# Antibody Fv mutations against a Mucilaginibacter receiver domain

The target was a response regulator receiver domain-containing protein from Mucilaginibacter.

Target sequence: MIIPTSAVNTCIIDNNKIYAYGFKKLLSIKDLSNQVTHFDNGSEAIAHLRDPDNAQNLPDIIFLDLSMPVMDGWEFMKEFEEIKSQLGKKISVYILSSSIDSQDIDRAKNIPSISDYIFKPVDVQRLQEIFKDLQGIARQ

Starting Fv, numbered sequentially along each chain: VH: EVQLVESGAEVKKPGSSVKVSCKASGYTFTDYHMHWVRQAPGQGLEWMGGIAPEKQLPYYAQKFQGRVTITADESTSTAYMELSSLRSEDTAVYYCARSDLIQINKMDVWGQGTTVTVSS VL: QSALTQPASVSGSLGQSVTISCTGTSSEVKNLRGVSWYQQHPGKAPNLMIYESNRHSGVSNRFSGSKSGNTASLTISGLQAEDEADYYCSSLLSDDSVVFGGGTKLTVL

In silico complex, binder last:
Amino acid sequence: MIIPTSAVNTCIIDNNKIYAYGFKKLLSIKDLSNQVTHFDNGSEAIAHLRDPDNAQNLPDIIFLDLSMPVMDGWEFMKEFEEIKSQLGKKISVYILSSSIDSQDIDRAKNIPSISDYIFKPVDVQRLQEIFKDLQGIARQ
Amino acid sequence: EVQLVESGAEVKKPGSSVKVSCKASGYTFTDYHMHWVRQAPGQGLEWMGGIAPEKQLPYYAQKFQGRVTITADESTSTAYMELSSLRSEDTAVYYCARSDLIQINKMDVWGQGTTVTVSS
Amino acid sequence: QSALTQPASVSGSLGQSVTISCTGTSSEVKNLRGVSWYQQHPGKAPNLMIYESNRHSGVSNRFSGSKSGNTASLTISGLQAEDEADYYCSSLLSDDSVVFGGGTKLTVL
Repeated sequence: MIIPTSAVNTCIIDNNKIYAYGFKKLLSIKDLSNQVTHFDNGSEAIAHLRDPDNAQNLPDIIFLDLSMPVMDGWEFMKEFEEIKSQLGKKISVYILSSSIDSQDIDRAKNIPSISDYIFKPVDVQRLQEIFKDLQGIARQ
Repeated sequence: EVQLVESGAEVKKPGSSVKVSCKASGYTFTDYHMHWVRQAPGQGLEWMGGIAPEKQLPYYAQKFQGRVTITADESTSTAYMELSSLRSEDTAVYYCARSDLIQINKMDVWGQGTTVTVSS
Repeated sequence: QSALTQPASVSGSLGQSVTISCTGTSSEVKNLRGVSWYQQHPGKAPNLMIYESNRHSGVSNRFSGSKSGNTASLTISGLQAEDEADYYCSSLLSDDSVVFGGGTKLTVL
């Protein structure tokens, strides 16, 4: 079966350089994402999303870490909720975190824009399933 | 066949440095992390650090920060670990091990080990 | 002083089952993640046996891994003489540093 190159654009918001590198590299090896952007904190990511010059380069999916300097994942979600209706594109957010705190998990469940809470390290098969679903949605 | 082949045994004096090499074959060197793990005689495994070879992005256990330098050479598919200011308690077998890109401690292939003996 | 505690030794008779535990002893490993298990025979390099609940390629189905909270377990059923070895667990700390348990010597009686 020939699967076309993905049209899915990915954003990684994570200050862990080792994990972000490995994740970006895996997406390239598996040909899962067309464009991958990476930010070390929520503030840089939010600034990118707000910039009208980036309207043609908005991600389809965000993988969001919770514990980051400058602007953490929860602060990012607060800012994102304020602007998401203005972006002109549905963006799926997945928490990808090492936190197993039940309060963090419950908090994420109460935020509709968060599609799932995934513990690090992610299962590669789970990642492939996520991108397969997005590729199906993007074609509709 | 995936293999990691380490350099030969070393005998060193206290205060000197040692540099161990780990040559990878049978896979794309930059598709995996490379780790260094040591084992003193009769003791358990101790993680020292690792590297993402394509980005030359090393990372270290806190205990070894400042004494260990981990590097990689893509052109020869070889990783290196250099440990400085050697002491007798650094006598150990030093292993390289590769790991998955995001399952960082899934170390699925190991070198044969390099014995480093530090004695006066 | 590892952040992961394993029993120093366990033993079992041929054909029996044994379980080796691996318990996080600090807040950074209290609910273990990225748990991996390694077998090491004397004079040899470690071999990956299990990552989380998944056996590594070529590993016998006599080996299984499980986890509940801050404790991971390696279970070996149908003990054979060649199972006599040292076993190490490993987990990720909150900053994705790697830690190994102190190791467990398995003796097959």

All structures and binding outcomes here came from prediction rather than measurement.

## Variant 1: VH L101→Q, VL D96→W

VH L101 in CDR-H3 lay against target G22 and K25, and VL D96 in CDR-L3 hydrogen-bonded to target N16. Carrying both mutations, the Fv was predicted to bind far more weakly than the starting design, which remained the running best. No reliable pose emerged, so neither mutation could be singled out.

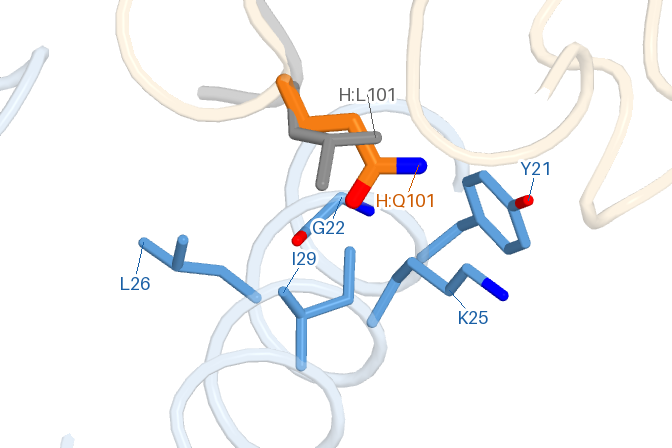
VH L101→Q overlaid on the earlier pose near target G22 and K25, with the old side chain gray, the new one orange and target residues blue. Each close-up shows one of several predicted models, with close polar atoms joined by dashes; a bond that most other predictions lack is treated as absent in the text.

## Variant 2: VH I102→L, VL E28→D

VH I102 in CDR-H3 touched target Y19, G22, F23, L26 and V122, while VL E28 in CDR-L1 made no lasting contact. Predicted affinity went up, and this variant became the running best. VH L102 met the same residues, and VL D28 stayed off the target. Leucine's branching may have suited this hydrophobic patch better, but the two mutations were never separated.

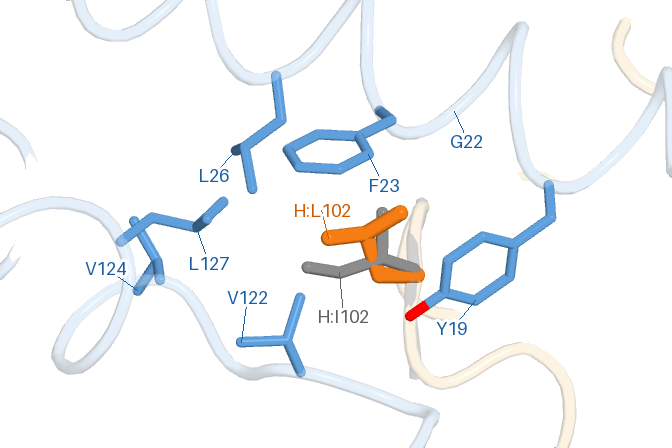
VH I102→L among target Y19, G22, F23, L26 and V122.

## Variant 3: VH L101→Y, VL L92→N

VH L101 contacted target G22, K25 and L26, and VL L92 in CDR-L3 rested on target P121. Under these mutations, modelled affinity moved sharply downward, and both were discarded. The Fv could not be placed with confidence. Tyrosine may have crowded the target helix, or polar asparagine may have been a poor partner for the proline ring.

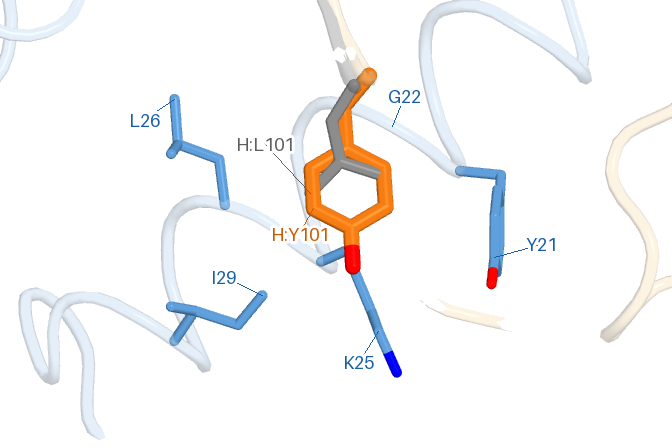
VH L101→Y beside target G22, K25 and L26.

## Variant 4: VH Y59→F, VL R33→K

VH Y59 in CDR-H2 touched target I18, and VL R33 in CDR-L1 touched target S98. Carrying this pair, the Fv was predicted to be a weaker binder than the running best, which was kept. Both contacts survived, and VL K33 added a hydrogen bond to target S98, so the contacts did not explain the decline.

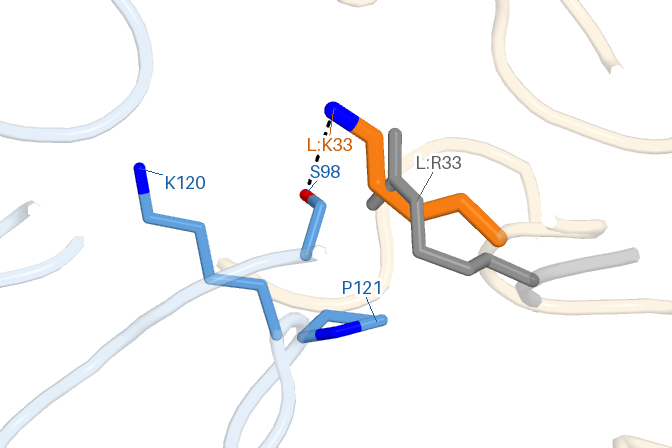
VL R33→K near target S98, K120 and P121.

## Variant 5: VH H33→F, VL R33→K

VH H33 in CDR-H1 only grazed target I18, while VL R33 leaned on target S98. Predicted affinity went down steeply, and the pair was dropped. There was no dependable pose. The larger loss than in variant 4, which shared the lysine, hinted that phenylalanine fitted poorly at VH 33.

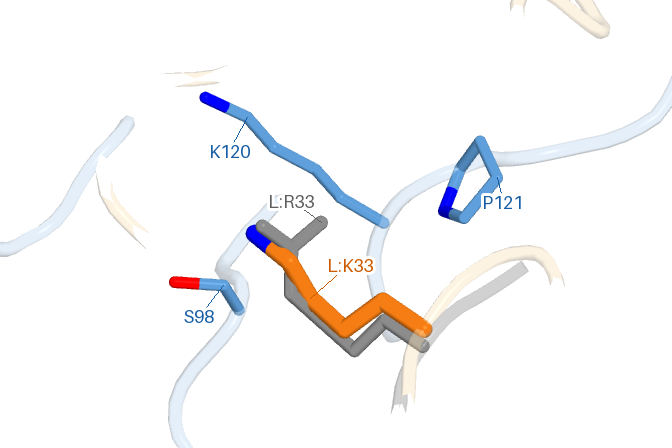
VL R33→K overlaid on the earlier pose near target S98, K120 and P121.

## Variant 6: VH M107→F

VH M107 in CDR-H3 had no persistent contact with the target. Under this mutation, computed affinity moved upward, giving a new running best. VH F107 also stayed clear, but VH Q103 gained contact with target D123, and VH E54 lost its packing against target Y21 while keeping the hydrogen bond. The benefit was probably indirect, perhaps through support of the loop.

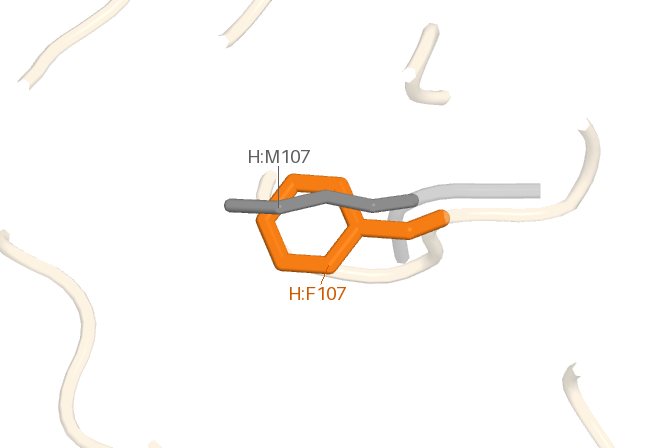
VH M107→F, with no target residue close enough to draw.

## Variant 7: VH E54→Y, VH K55→M

In CDR-H2, VH E54 hydrogen-bonded to target Y21 and formed a salt bridge with target K25, while VH K55 lay against target Y21. Carrying both mutations, the Fv was predicted to bind much like the running best, which stood.

VH Y54 packed against target Y21 and K25 and hydrogen-bonded to the target G22 backbone. VH M55 retained contact with target Y21, but VH A52 lost it. The new interactions may have roughly repaid the lost ones.

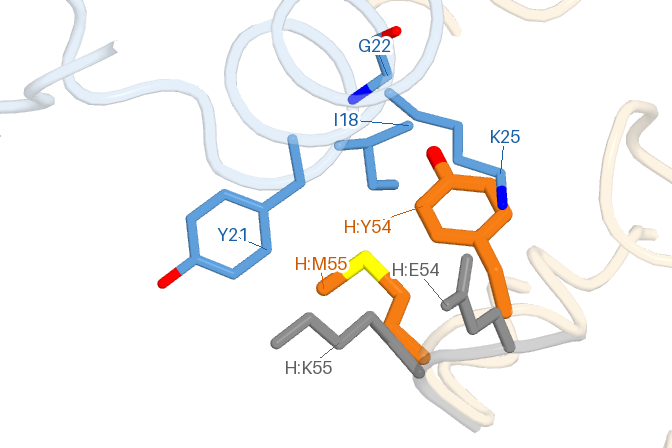
VH E54→Y and VH K55→M near target Y21, G22 and K25.

## Variant 8: VH E54→W, VH L101→Q

VH E54 made polar contacts with target Y21 and K25, and VH L101 covered target G22, K25 and L26. Predicted affinity stayed about the same, and neither mutation was adopted.

VH W54 lay across target Y21, G22 and K25 and hydrogen-bonded to that tyrosine's backbone. VH Q101 kept leucine's partners and added target I29, while VH A52 again lost target Y21. Gains and losses apparently balanced.

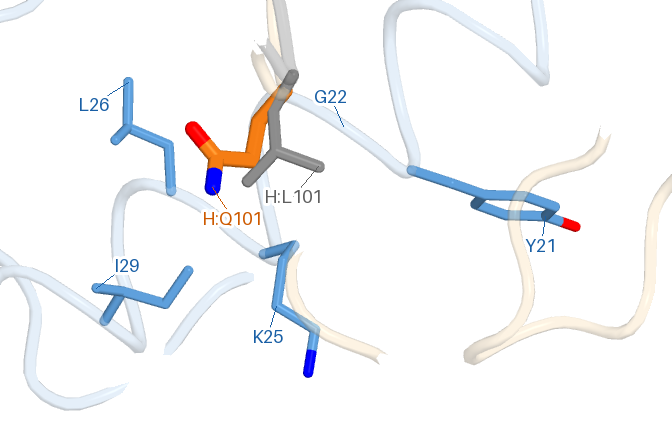
VH L101→Q beside target G22, K25, L26 and I29.

## Variant 9: VL Y51→W, VL L92→R

Framework residue VL Y51 brushed target P121, against which VL L92 packed. Under these mutations, expected affinity moved far downward, leaving the running best unchanged. Both new side chains touched that proline. VH E54 regained packing with target Y21, and VH Q103 lost target D123. Charge beside a nonpolar ring may have been costly, echoing variant 3, although tryptophan's bulk could also have been responsible.

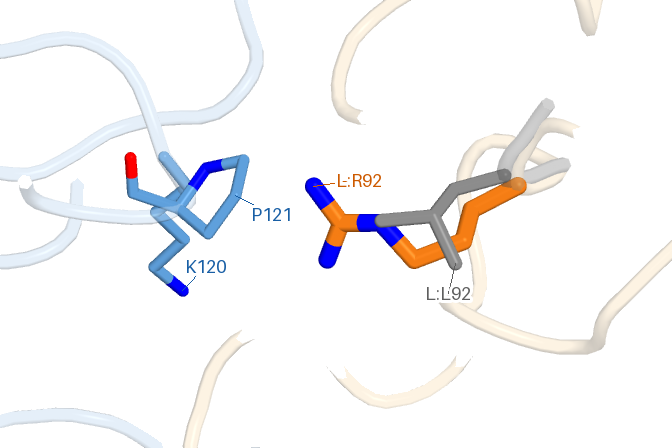
VL L92→R near target K120 and P121.

## Variant 10: VH L101→Q

VH L101 sat against target G22, K25 and L26. Carrying this mutation alone, the Fv was predicted to bind more weakly than the running best, so leucine stayed. VH Q101 reached only target G22 and K25, suggesting that leucine better matched the nonpolar surface around target L26. By inference, VH W54 had compensated for glutamine in variant 8.

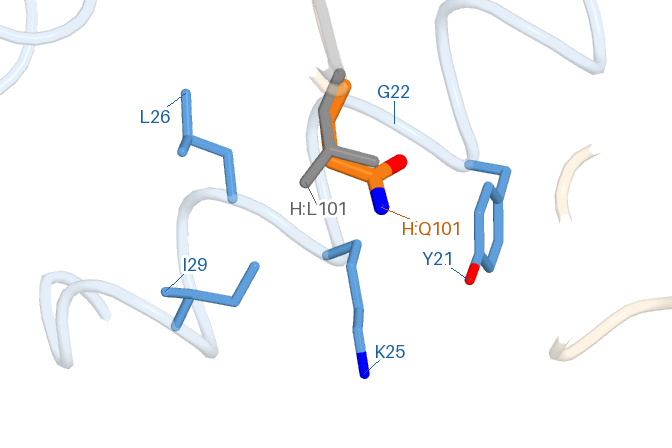
VH L101→Q facing target G22, K25 and L26.

## Variant 11: VL N31→W, VL G34→L

In CDR-L1, VL N31 contacted target I100, and VL G34 scarcely reached target P121. Predicted affinity went down greatly, and both mutations were set aside. VL W31 and VL L34 packed against those respective partners, and VL R33 gained a hydrogen bond to target S98. However, VH L57 lost target I18, and VH L101 and L102 both lost target L26. Added VL bulk may have tilted VH away from the helix.

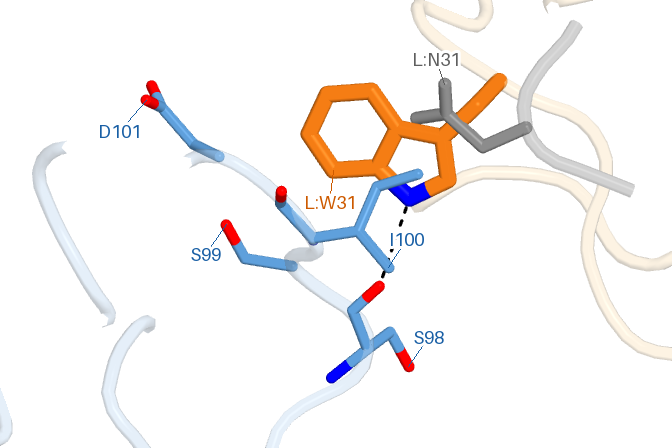
VL N31→W near target S98 and I100.

## Variant 12: VH P58→A, VH S99→G

Neither VH P58 in CDR-H2 nor VH S99 in CDR-H3 consistently touched the target. Under these mutations, modelled affinity moved upward, and both entered the running best. The replacements made no lasting contact either, though VL N31 gained a hydrogen bond to the target S98 backbone. Greater backbone freedom in either loop may have let the Fv settle better.

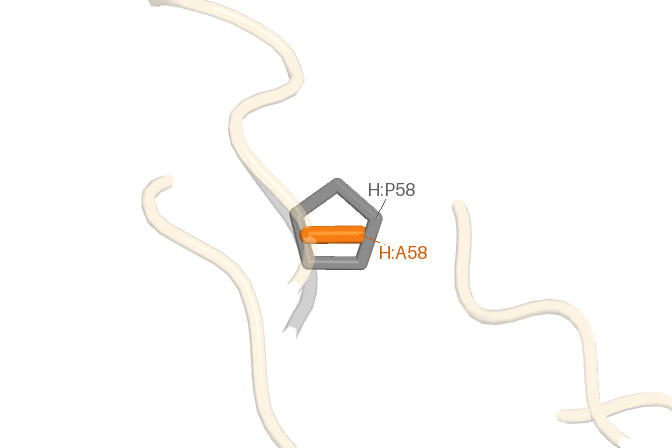
VH P58→A, with no target residue within drawing range.

## Variant 13: VH F107→L, VL N31→Y

VH F107 lay off the interface, while VL N31 touched target I100 and hydrogen-bonded to the target S98 backbone. Carrying both mutations, the Fv was predicted to bind about as well as the running best, which was retained. VH L107 stayed off the target, and VL Y31 kept the packing but lost the hydrogen bond. This apparent tolerance of a ring cast suspicion on VL L34 in variant 11, without isolating it.

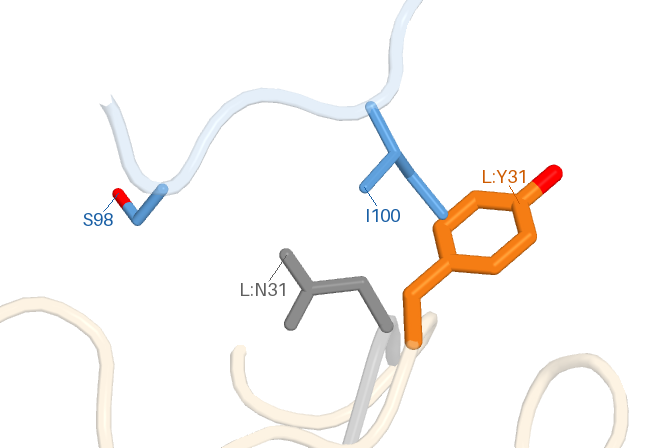
VL N31→Y beside target S98 and I100.

## Variant 14: VL L93→I

VL L93 in CDR-L3 had no stable target contact. Predicted affinity went up, making this variant the running best. VL I93 made none either, but nearby VL D95 now packed against target N16 and Y19. It also approached like-charged target D14, and VL N31 lost its hydrogen bond to target S98. The β-branched isoleucine may have repositioned the loop, with new packing outweighing those costs.

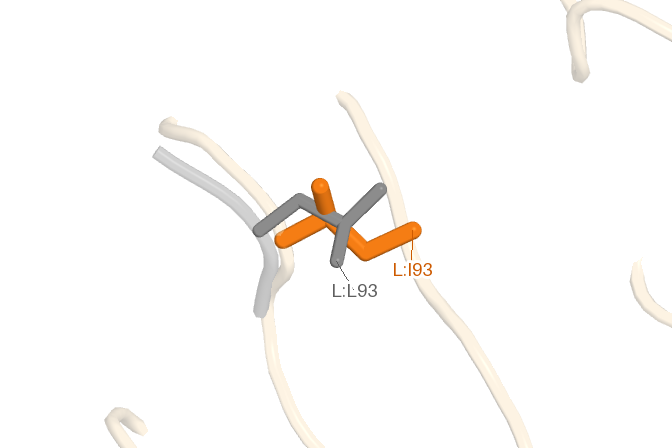
VL L93→I, with no target residue near enough to show.

## Variant 15: VH L57→F, VH L102→H

VH L57 in CDR-H2 touched target I18, and VH L102 nestled against target Y19, G22, F23 and L26. Under these mutations, computed affinity moved steeply downward, and neither was kept.

VH F57 spread over target K17, I18 and Y21. VH H102 traded target G22 and F23 for P121 and V122, hydrogen-bonding to the latter's backbone. VL N31 regained its hydrogen bond, but VH L101 lost target G22 and L26, and VH Q103 lost target P121. Polar histidine plausibly displaced CDR-H3 from the hydrophobic patch, though phenylalanine may have contributed.

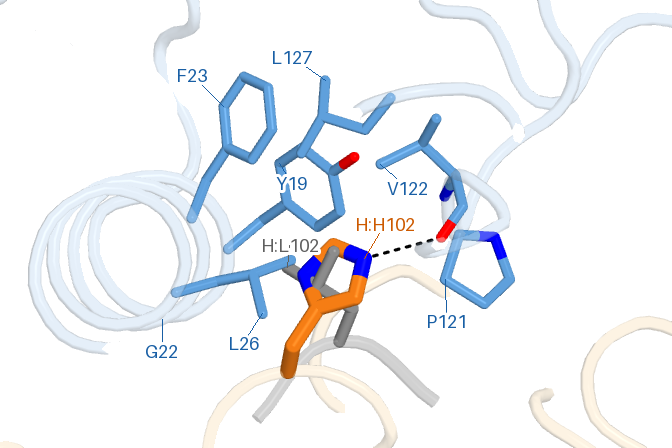
VH L102→H among target Y19, F23, L26, P121 and V122.

## The final design and what the target favored

Variant 14 was best overall and was predicted to bind far better than the start. It carried VH P58→A, S99→G, I102→L and M107→F, with VL E28→D and L93→I.

Final sequence: VH: EVQLVESGAEVKKPGSSVKVSCKASGYTFTDYHMHWVRQAPGQGLEWMGGIAPEKQLAYYAQKFQGRVTITADESTSTAYMELSSLRSEDTAVYYCARGDLLQINKFDVWGQGTTVTVSS VL: QSALTQPASVSGSLGQSVTISCTGTSSDVKNLRGVSWYQQHPGKAPNLMIYESNRHSGVSNRFSGSKSGNTASLTISGLQAEDEADYYCSSLISDDSVVFGGGTKLTVL

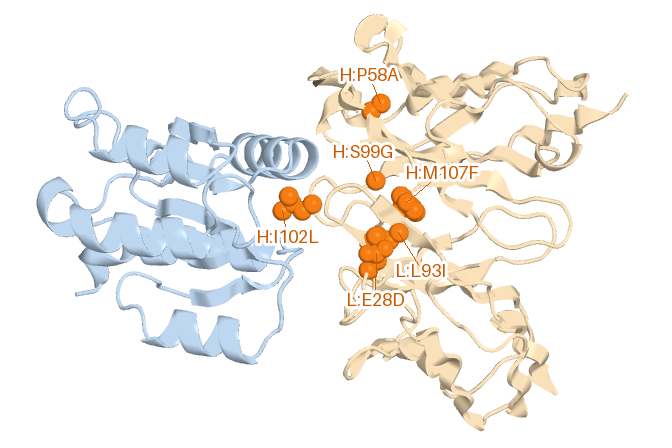
The final complex, with the target pale blue, the binder pale orange and side chains differing from the start as orange spheres.

The predictions favored aliphatic side chains at the core: leucines at VH 101 and 102 against the helix bearing target Y19, G22, F23 and L26, and at VL 92 against target P121. Around them, VH L57 and Y59 covered target I18, acidic VH D31 and E54 paired with target K25, and VL R33 and D96 hydrogen-bonded to target S98 and N16, respectively. Aromatic residues appeared tolerable at VH 54, as did tyrosine at VL 31, though only paired mutations tested this.

Predicted gains came with conservative changes or mutations outside direct contact. The predictions argued against polar replacements for the core leucines, lysine at VL 33, and combined bulk at VL 31 and 34, although of these only VH L101→Q was tested alone.